Nanobody variants against a bacterial GyrI-like protein

The target is a bacterial GyrI-like small molecule binding domain-containing protein: MAEQKFDFKKEFKNIYLQKTQPVIVEVPPMTYLCVDGKGNPNTTQEYKDALAILYGLSYTIKMSKMDGTQPVGYFDYVVPPLEGLWWMENGEGFDGIHITDKTRFCWTSMIGLPSFVNEGILEQAKEKLHKKNPELDLSRAHMEIMEEGLCAQIMHLGSYDDEPGTILQMKEFLEKEGYITDINEKRRHHEIYFNDPRKTAPEKLKTIIRHPVRKV

The starting binder is a nanobody: QVQLVESGGALVQPGGSLRLSCAASGFFSIIDVMRWYRQAPGKEREWVAGILLIDGDTSYEDSVKGRFTISRDDARNTVYLQMNSLKPEDTAVYYCAKSEFFGRGYSKEYWGQGTQVTVSS

Modelled complex:
Amino acid sequence: MAEQKFDFKKEFKNIYLQKTQPVIVEVPPMTYLCVDGKGNPNTTQEYKDALAILYGLSYTIKMSKMDGTQPVGYFDYVVPPLEGLWWMENGEGFDGIHITDKTRFCWTSMIGLPSFVNEGILEQAKEKLHKKNPELDLSRAHMEIMEEGLCAQIMHLGSYDDEPGTILQMKEFLEKEGYITDINEKRRHHEIYFNDPRKTAPEKLKTIIRHPVRKV
Amino acid sequence: QVQLVESGGALVQPGGSLRLSCAASGFFSIIDVMRWYRQAPGKEREWVAGILLIDGDTSYEDSVKGRFTISRDDARNTVYLQMNSLKPEDTAVYYCAKSEFFGRGYSKEYWGQGTQVTVSS
């Protein structure tokens, strides 16, 4: 019998809720595998490499039971969706709704980690992945606990370039409900990607957009 | 650069089987996605199956579920399409494709040249 796997989307239902209406959520502390970078995700090798690092390490840990090398405390789990934090270098190239220069993107790309993962387990995964993929610079990856707290979120349907309409919808909701967006140097624009890369066309992309908020 | 070469297409009778191969000449990224498509005469190209290379997770178009199986041979840098219980409706040129990325990045596709499968009495 196949064992039931830990699934982030089931265990943290409120923060992965795929609704096209805006909602207020309280985001608990979450642990992520992270890779930071800069530049236009459409063109920079830095972003491509970041994704390869994130998925390579995540699946090295997840698949460790396949060859009997699973760490103490391991449980099988579904690797959660790719997520990203996005901002503009010095705030330039973005007018609050529209992106005017994608080369000024700064980002943290990240994948959630289950509770059994610690720094030692990550280091062992880096050693194992390095043997298979020595071209990847695994020093770029780190673990981080993020405490996002009070946020608003909405599911965006379609291409990333159409996000301004969805963001405006969320801003109208916030104004009506007595909240204000609280994006700053420590609280970023956050995206969670629900794409099936085996099939998905750009107009059918599903992305949760999450913004930090505070009450007014 | 990645070059993709399909092989294994043939003429078979209804109910027969074929295995198509897609050999890659370049280095695969662990985030690469491989897909099979087909195009029948006078019809649009349609998606058949896809596989995530990182964990072997697969997806199929409804009309081929249970008859076709996509798989990977890591040692040969090759993806296969095993086609069983073939029907005349499966007659098409079959294409292998590779996507470069997920995430917010632009997904560029690479295509093979195709291999002909003909199912007839």
């Amino acid at each position: 019998m196949a064992e039931q796997k830990f699934d982030f989307k089931k265990e943290f239902k409120n923060i992965y809720l795929q609704k096209t209406q805006p909602v207020i959520v309280e985001v608990p502390p979450m642990t992520y595998l992270c890779v930071d970078g800069k530049g236009n995700p459409n063109t920079t090798q830095e972003y491509k490499d970041a994704l390869a690092i994130l998925y390579g390490l995540s699946y090295t840990i997840k698949m460790s039971k396949m060859d009997g090398t699973q760490p103490v405390g391991y449980f099988d789990y579904v690797v959660p969706p790719l997520e990203g934090l996005w901002w503009m270098e010095n705030g330039e190239g973005f007018d609050g709704i529209h992106i005017t220069d994608k080369t000024r993107f700064c980002w943290t790309s990240m994948i959630g980690l289950p509770s059994f993962v610690n720094e030692g387990i990550l280091e062992q995964a880096k050693e194992k992945l390095h043997k298979k993929n020595p071209e990847l610079d695994l020093s770029r990856a780190h673990m981080e606990i993020m405490e996002e707290g009070l946020c608003a979120q909405i599911m965006h349907l379609g291409s990333y370039d159409d996000e301004p309409g969805t963001i405006l919808q969320m801003k109208e909701f916030l104004e009506k409900e007595g909240y204000i967006t609280d994006i700053n140097e420590k609280r970023r624009h956050h995206e969670i990607y629900f794409n099936d890369p085996r099939k998905t066309a750009p107009e059918k992309l599903k992305t949760i957009i999450r913004h930090p908020v505070r009450k007014v | 650069q990645v070059q993709l070469v399909e092989s294994g297409g043939a003429l078979v009778q209804p109910g027969g089987s074929l295995r198509l191969s897609c050999a890659a000449s370049g280095f695969f990224s662990i985030i690469d996605v491989m897909r099979w498509y087909r195009q029948a005469p006078g019809k649009e190209r349609e998606w058949v199956a896809g596989i995530l290379l990182i964990d072997g997770d697969t997806s199929y178009e409804d009309s081929v579920k249970g008859r076709f199986t996509i798989s990977r041979d890591d040692a040969r840098n090759t993806v296969y399409l095993q086609m069983n219980s073939l029907k005349p409706e499966d007659t098409a040129v079959y294409y292998c494709a590779k996507s470069e990325f997920f995430g917010r990045g632009y997904s560029k596709e690479y295509w093979g040249q195709g291999t002909q499968v003909t199912v007839s009495s």

The target site has a helical face (Lys48 to Met63), a loop (Pro197 to Thr200), and an aromatic pocket (Trp86, Tyr160, Tyr193) with Glu163 and Glu191 alongside. Numbering runs sequentially along each chain, not by an antibody scheme. Structures and binding outcomes alike are predictions, with no measurements behind them.

Binder Arg104, in CDR3, sits in the target's pocket and forms salt bridges with both glutamates. Is binding preserved on changing arginine 104 to phenylalanine? Yes, predicted binding is essentially preserved, and the start remains the running best. The salt bridges go, but the ring lies against target Pro41, Trp86 and Tyr160, which may compensate.

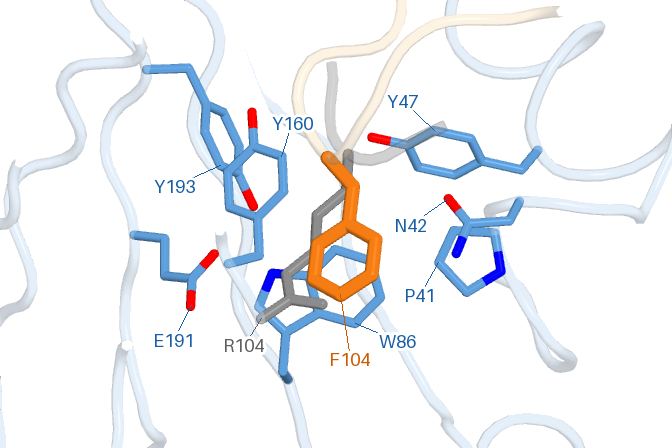
Arginine 104 (gray) to phenylalanine (orange), with target Trp86, Tyr160 and Glu191 (blue). The close-ups each come from a single predicted structure, whose polar contacts are dashed; a bond that most other predictions lack is treated as absent in the text.

Binder Ile31 touches target Leu51, Ala52 and Tyr55, while binder Leu52 touches target Arg198. Do isoleucine 31 to leucine and leucine 52 to methionine improve the fit? Yes, computed binding improves, and both are carried forward. Leu31 keeps the same partners, and flexible Met52 also reaches target Pro197. That reach may help, but neither change is tested alone.

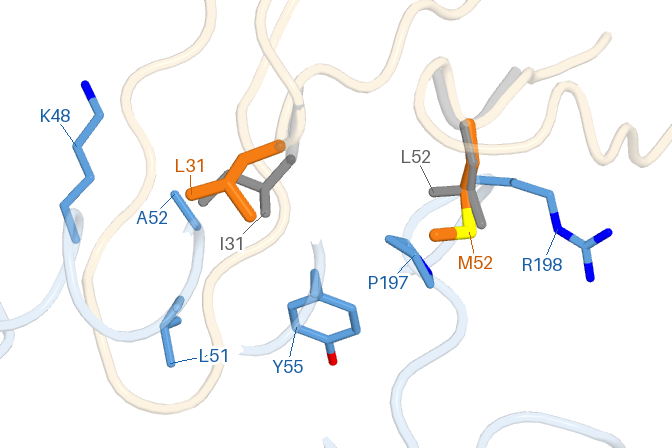
Isoleucine 31 to leucine and leucine 52 to methionine, with target Leu51, Tyr55, Pro197 and Arg198.

Binder Phe101 rests against target Tyr55 and Pro197. Should I worry about phenylalanine 101 to isoleucine? No, it is predicted to enhance binding greatly, and this mutant becomes the running best. Ile101 keeps both partners, so a smaller, branched side chain probably fits better between helix and loop.

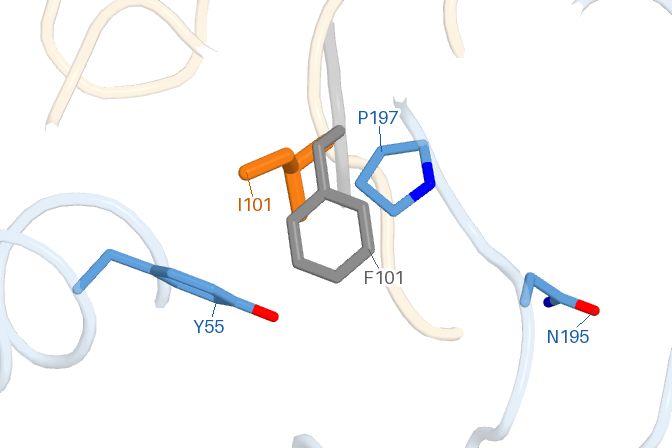
Phenylalanine 101 to isoleucine, with target Tyr55 and Pro197.

Binder Leu31, Met52 and Ile101 cover the target's helix and loop, while binder Tyr106 grazes target Asn42. Is binding impaired by leucine 31 to isoleucine, methionine 52 to leucine, isoleucine 101 to phenylalanine and tyrosine 106 to isoleucine? Yes, severely in the prediction, so none is kept. Ile106 gains a backbone hydrogen bond to target Asn42, but Ile31 loses target Tyr55. Undoing the earlier gains probably explains much of the drop.

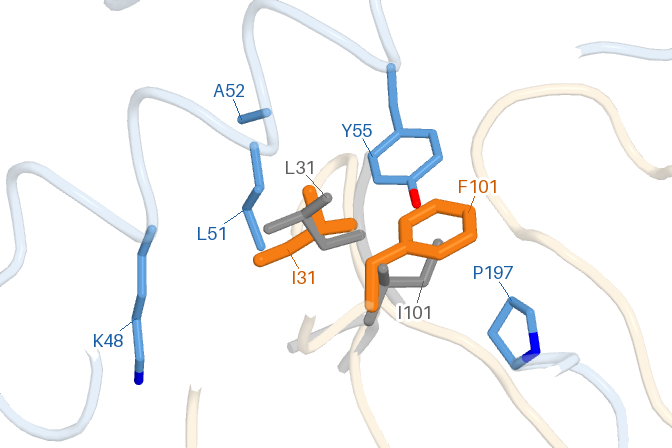
Leucine 31 to isoleucine and isoleucine 101 to phenylalanine, with target Leu51, Tyr55 and Pro197.

Binder Arg104 still pairs with the pocket's glutamates. Does arginine 104 to leucine improve binding? No, modelled binding is far worse, and arginine stays. Leucine touches target Trp86 and Tyr160 but offers neither a charge nor a flat face. Since phenylalanine is tolerated in the starting design, the pocket may need at least one of these.

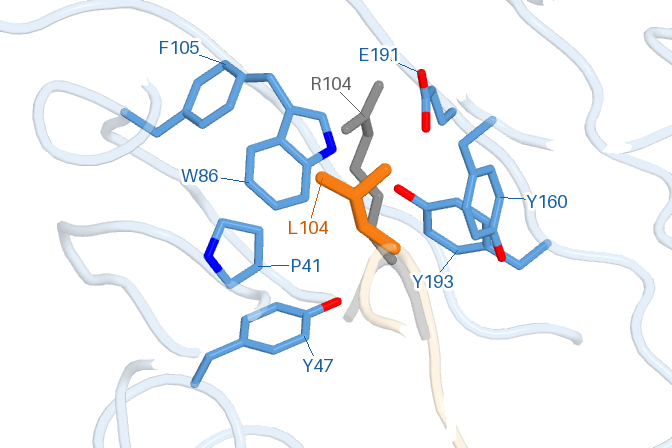
Arginine 104 to leucine, with target Trp86, Tyr160 and Glu191.

Binder Asp55 touches target Tyr59 and Met63, whereas binder Gly50, Phe102 and Tyr106 only skim the site. Does binding survive glycine 50 to asparagine, aspartate 55 to lysine, phenylalanine 102 to leucine and tyrosine 106 to phenylalanine? No, predicted binding falls sharply, and the mutant is dropped. No reliable pose emerges, so contacts cannot explain why.

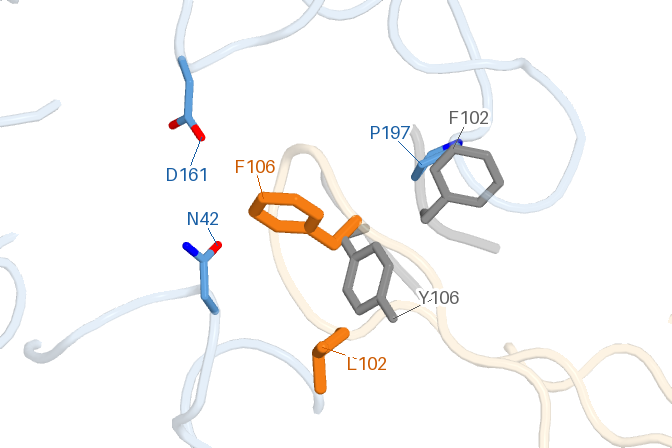
Phenylalanine 102 to leucine and tyrosine 106 to phenylalanine, with the old binder overlaid on the new pose near target Asn42 and Pro197.

Binder Leu31 and Ile54 meet the target's helix, Ser59 its loop and Arg104 its pocket. Do leucine 31 to valine, isoleucine 54 to tyrosine, serine 59 to leucine and arginine 104 to tyrosine improve complementarity? No, computed binding worsens, and the running best stands. Leu59 adds target Lys199, but Val31 loses target Tyr55 and Tyr104 makes no salt bridges. Either loss could contribute.

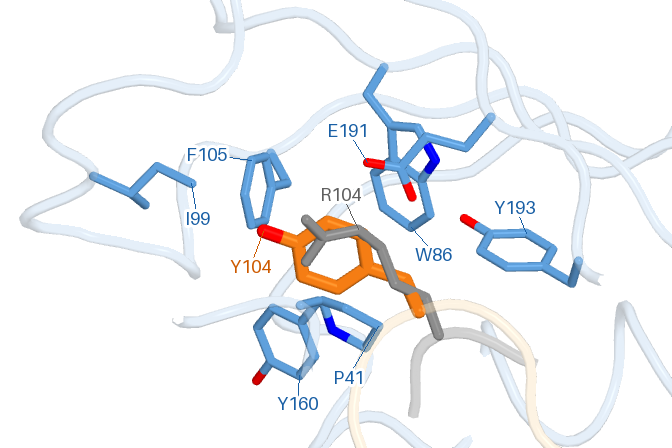
Arginine 104 to tyrosine, with target Trp86, Phe105 and Tyr160.

Binder Asp55 leans on the target's helix, while binder Ile51, Gly105 and Tyr106 make only glancing contact. Are isoleucine 51 to glutamate, aspartate 55 to isoleucine, glycine 105 to alanine and tyrosine 106 to asparagine cause for worry? Yes, binding is predicted to worsen, and they are discarded. Ala105 and Asn106 engage target Tyr47 and Asn42 respectively, but binder Leu31 and Ile54 lose some hold on the helix, perhaps outweighing those gains.

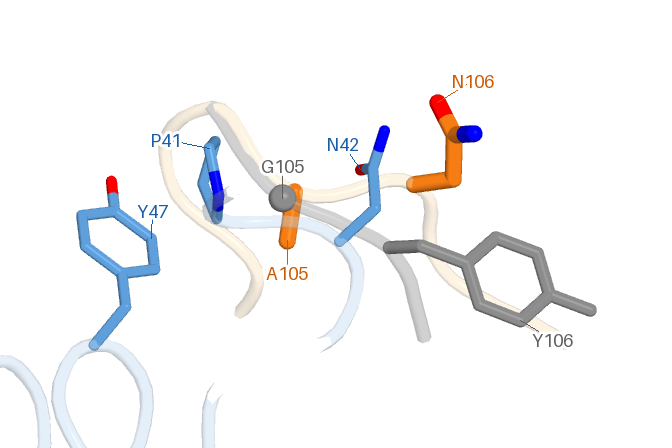
Glycine 105 to alanine and tyrosine 106 to asparagine, with target Asn42 and Tyr47.

Binder Glu100 pairs with target Lys48, binder Arg104 fills the pocket, and Gly50 and Gly105 hardly reach the target. Is binding impaired by glycine 50 to histidine, glutamate 100 to tyrosine, arginine 104 to histidine and glycine 105 to asparagine? Yes, predicted binding is heavily impaired, and none is retained. Removing salt bridges may matter, but the pose is too uncertain to tell.

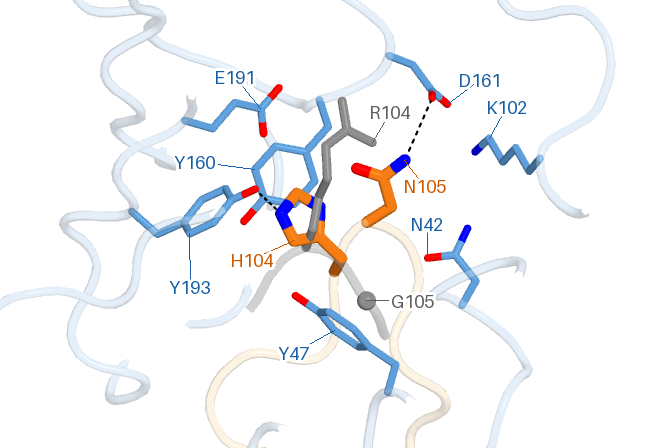
Arginine 104 to histidine and glycine 105 to asparagine, with target Tyr47, Tyr160 and Glu191.

Binder Arg35 hydrogen bonds to the target loop's backbone, Ile101 spans helix and loop, and Gly50 and Gly105 make little contact. Do arginine 35 to tyrosine, glycine 50 to glutamate, isoleucine 101 to valine and glycine 105 to lysine improve binding? No, modelled binding is far worse, and the running best stays. The binder shifts, pairing Glu50 with target Lys199 and Lys105 with target Glu163. These salt bridges apparently cannot offset the lost backbone bonds and rearranged packing.

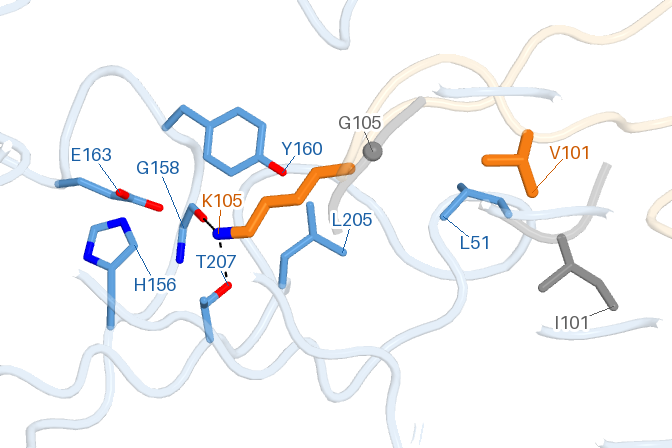
Glycine 105 to lysine and isoleucine 101 to valine, with the old binder overlaid on the new pose near target Tyr160 and Glu163.

Binder Ile54 lies against target Tyr55 and Tyr59. Is binding preserved with isoleucine 54 to valine? Yes, predicted binding is about the same, though the change is not adopted. Valine retains only Tyr59, suggesting that the extra carbon is dispensable.

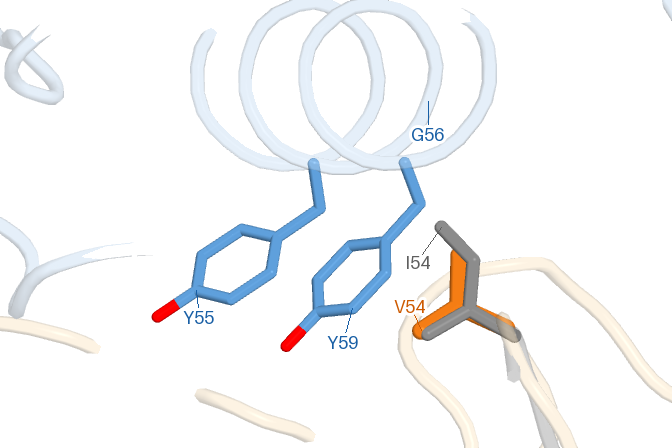
Isoleucine 54 to valine, with target Tyr55 and Tyr59.

Binder Leu31 and Ile54 both touch target Tyr55. Do leucine 31 to isoleucine and isoleucine 54 to valine improve the fit? No, computed binding is essentially unchanged, and the running best holds. Val54 touches that tyrosine while Ile31 does not, so the helix seems to accept either arrangement.

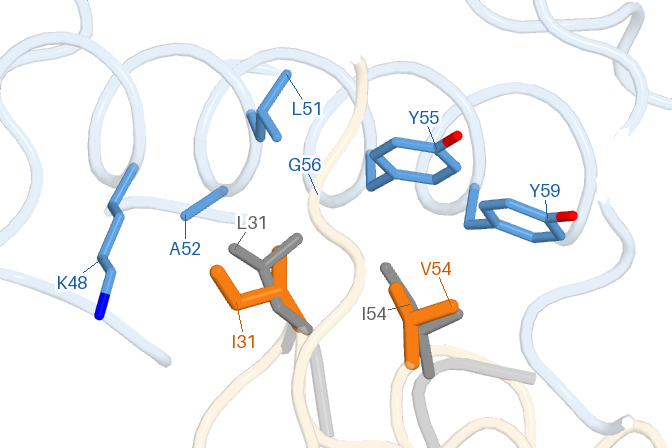
Leucine 31 to isoleucine and isoleucine 54 to valine, with target Leu51, Tyr55 and Tyr59.

Binder Met52 touches the target's loop, Ser99 has no steady partner, and Gly105 and Tyr106 brush target Asn42. Might methionine 52 to leucine, serine 99 to glycine, glycine 105 to alanine and tyrosine 106 to glutamate wreck binding? No, they seem to leave predicted binding alone, and are not carried forward. Leu52 loses target Pro197, possibly balanced by Ala105 meeting target Tyr47 and Glu106 engaging target Asn42.

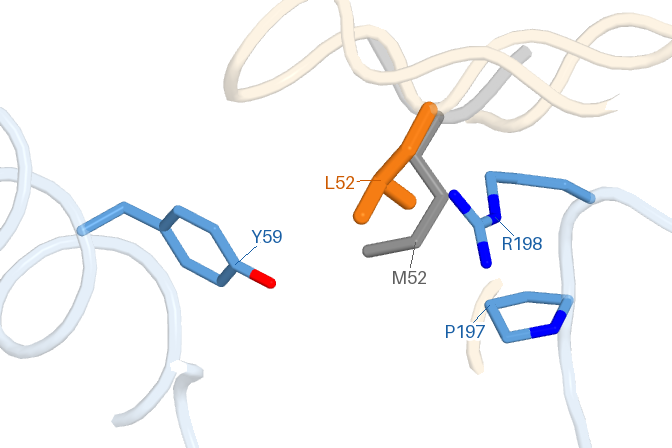
Methionine 52 to leucine, with target Pro197 and Arg198.

Binder Leu31, Ile54 and Asp55 line the target's helix, while Ser99 makes no lasting contact. Is binding impaired by leucine 31 to isoleucine, isoleucine 54 to valine, aspartate 55 to asparagine and serine 99 to alanine? Not at all; predicted binding is enhanced, making this the running best. Asn55 hydrogen bonds to target Tyr59, although binder Asp57 loses its salt bridge to target Arg198. The first two changes are neutral as a pair, which points to Asn55, Ala99 or both.

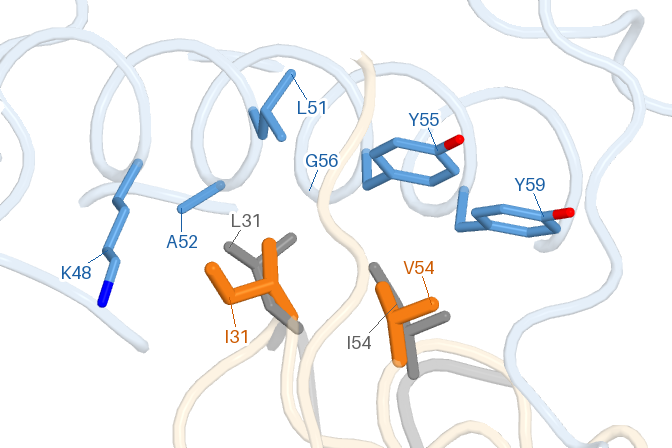
Leucine 31 to isoleucine and isoleucine 54 to valine, with target Lys48, Tyr55 and Tyr59.

Binder Gly50 just brushes target Arg198. Does glycine 50 to glutamate improve binding? No, computed binding is far worse, and glycine stays. Glu50 forms a salt bridge with target Lys199, but the binder shifts and its Ile30 loses target Tyr55 and Gly56. There is probably too little room here for a sizeable side chain.

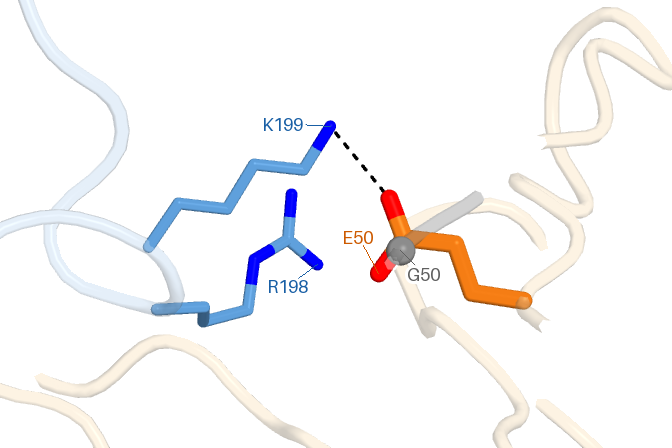
Glycine 50 to glutamate, with target Arg198 and Lys199.

The best design overall has a confidently modelled interface and is predicted to bind far better than the start, from which it differs by Met52, Val54, Asn55, Ala99 and Ile101: QVQLVESGGALVQPGGSLRLSCAASGFFSIIDVMRWYRQAPGKEREWVAGIMLVNGDTSYEDSVKGRFTISRDDARNTVYLQMNSLKPEDTAVYYCAKAEIFGRGYSKEYWGQGTQVTVSS

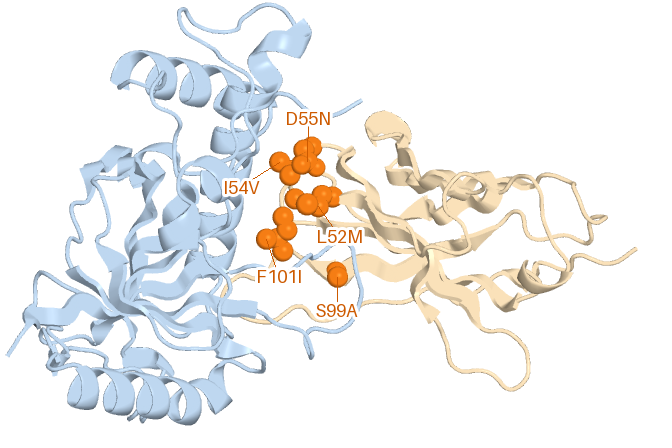
The final complex, with the target pale blue, the binder pale orange and side chains that differ from the start as orange spheres.

What does this target want from a binder? In the pocket, the predictions favor arginine at binder position 104, with phenylalanine tolerated in the starting design. Between helix and loop, they strongly favor isoleucine over phenylalanine at 101. The helical face suits aliphatic side chains at binder 30, 31 and 54, and perhaps a neutral hydrogen bonding group at 55. The target's loop is held by backbone hydrogen bonds from binder Arg35 and Trp47, with hydrophobic packing from position 52. The predictions disfavor leucine at 104 and added bulk at 50, where every mutant lacking glycine fares far worse, and they do not reward new salt bridges that come with a displaced pose.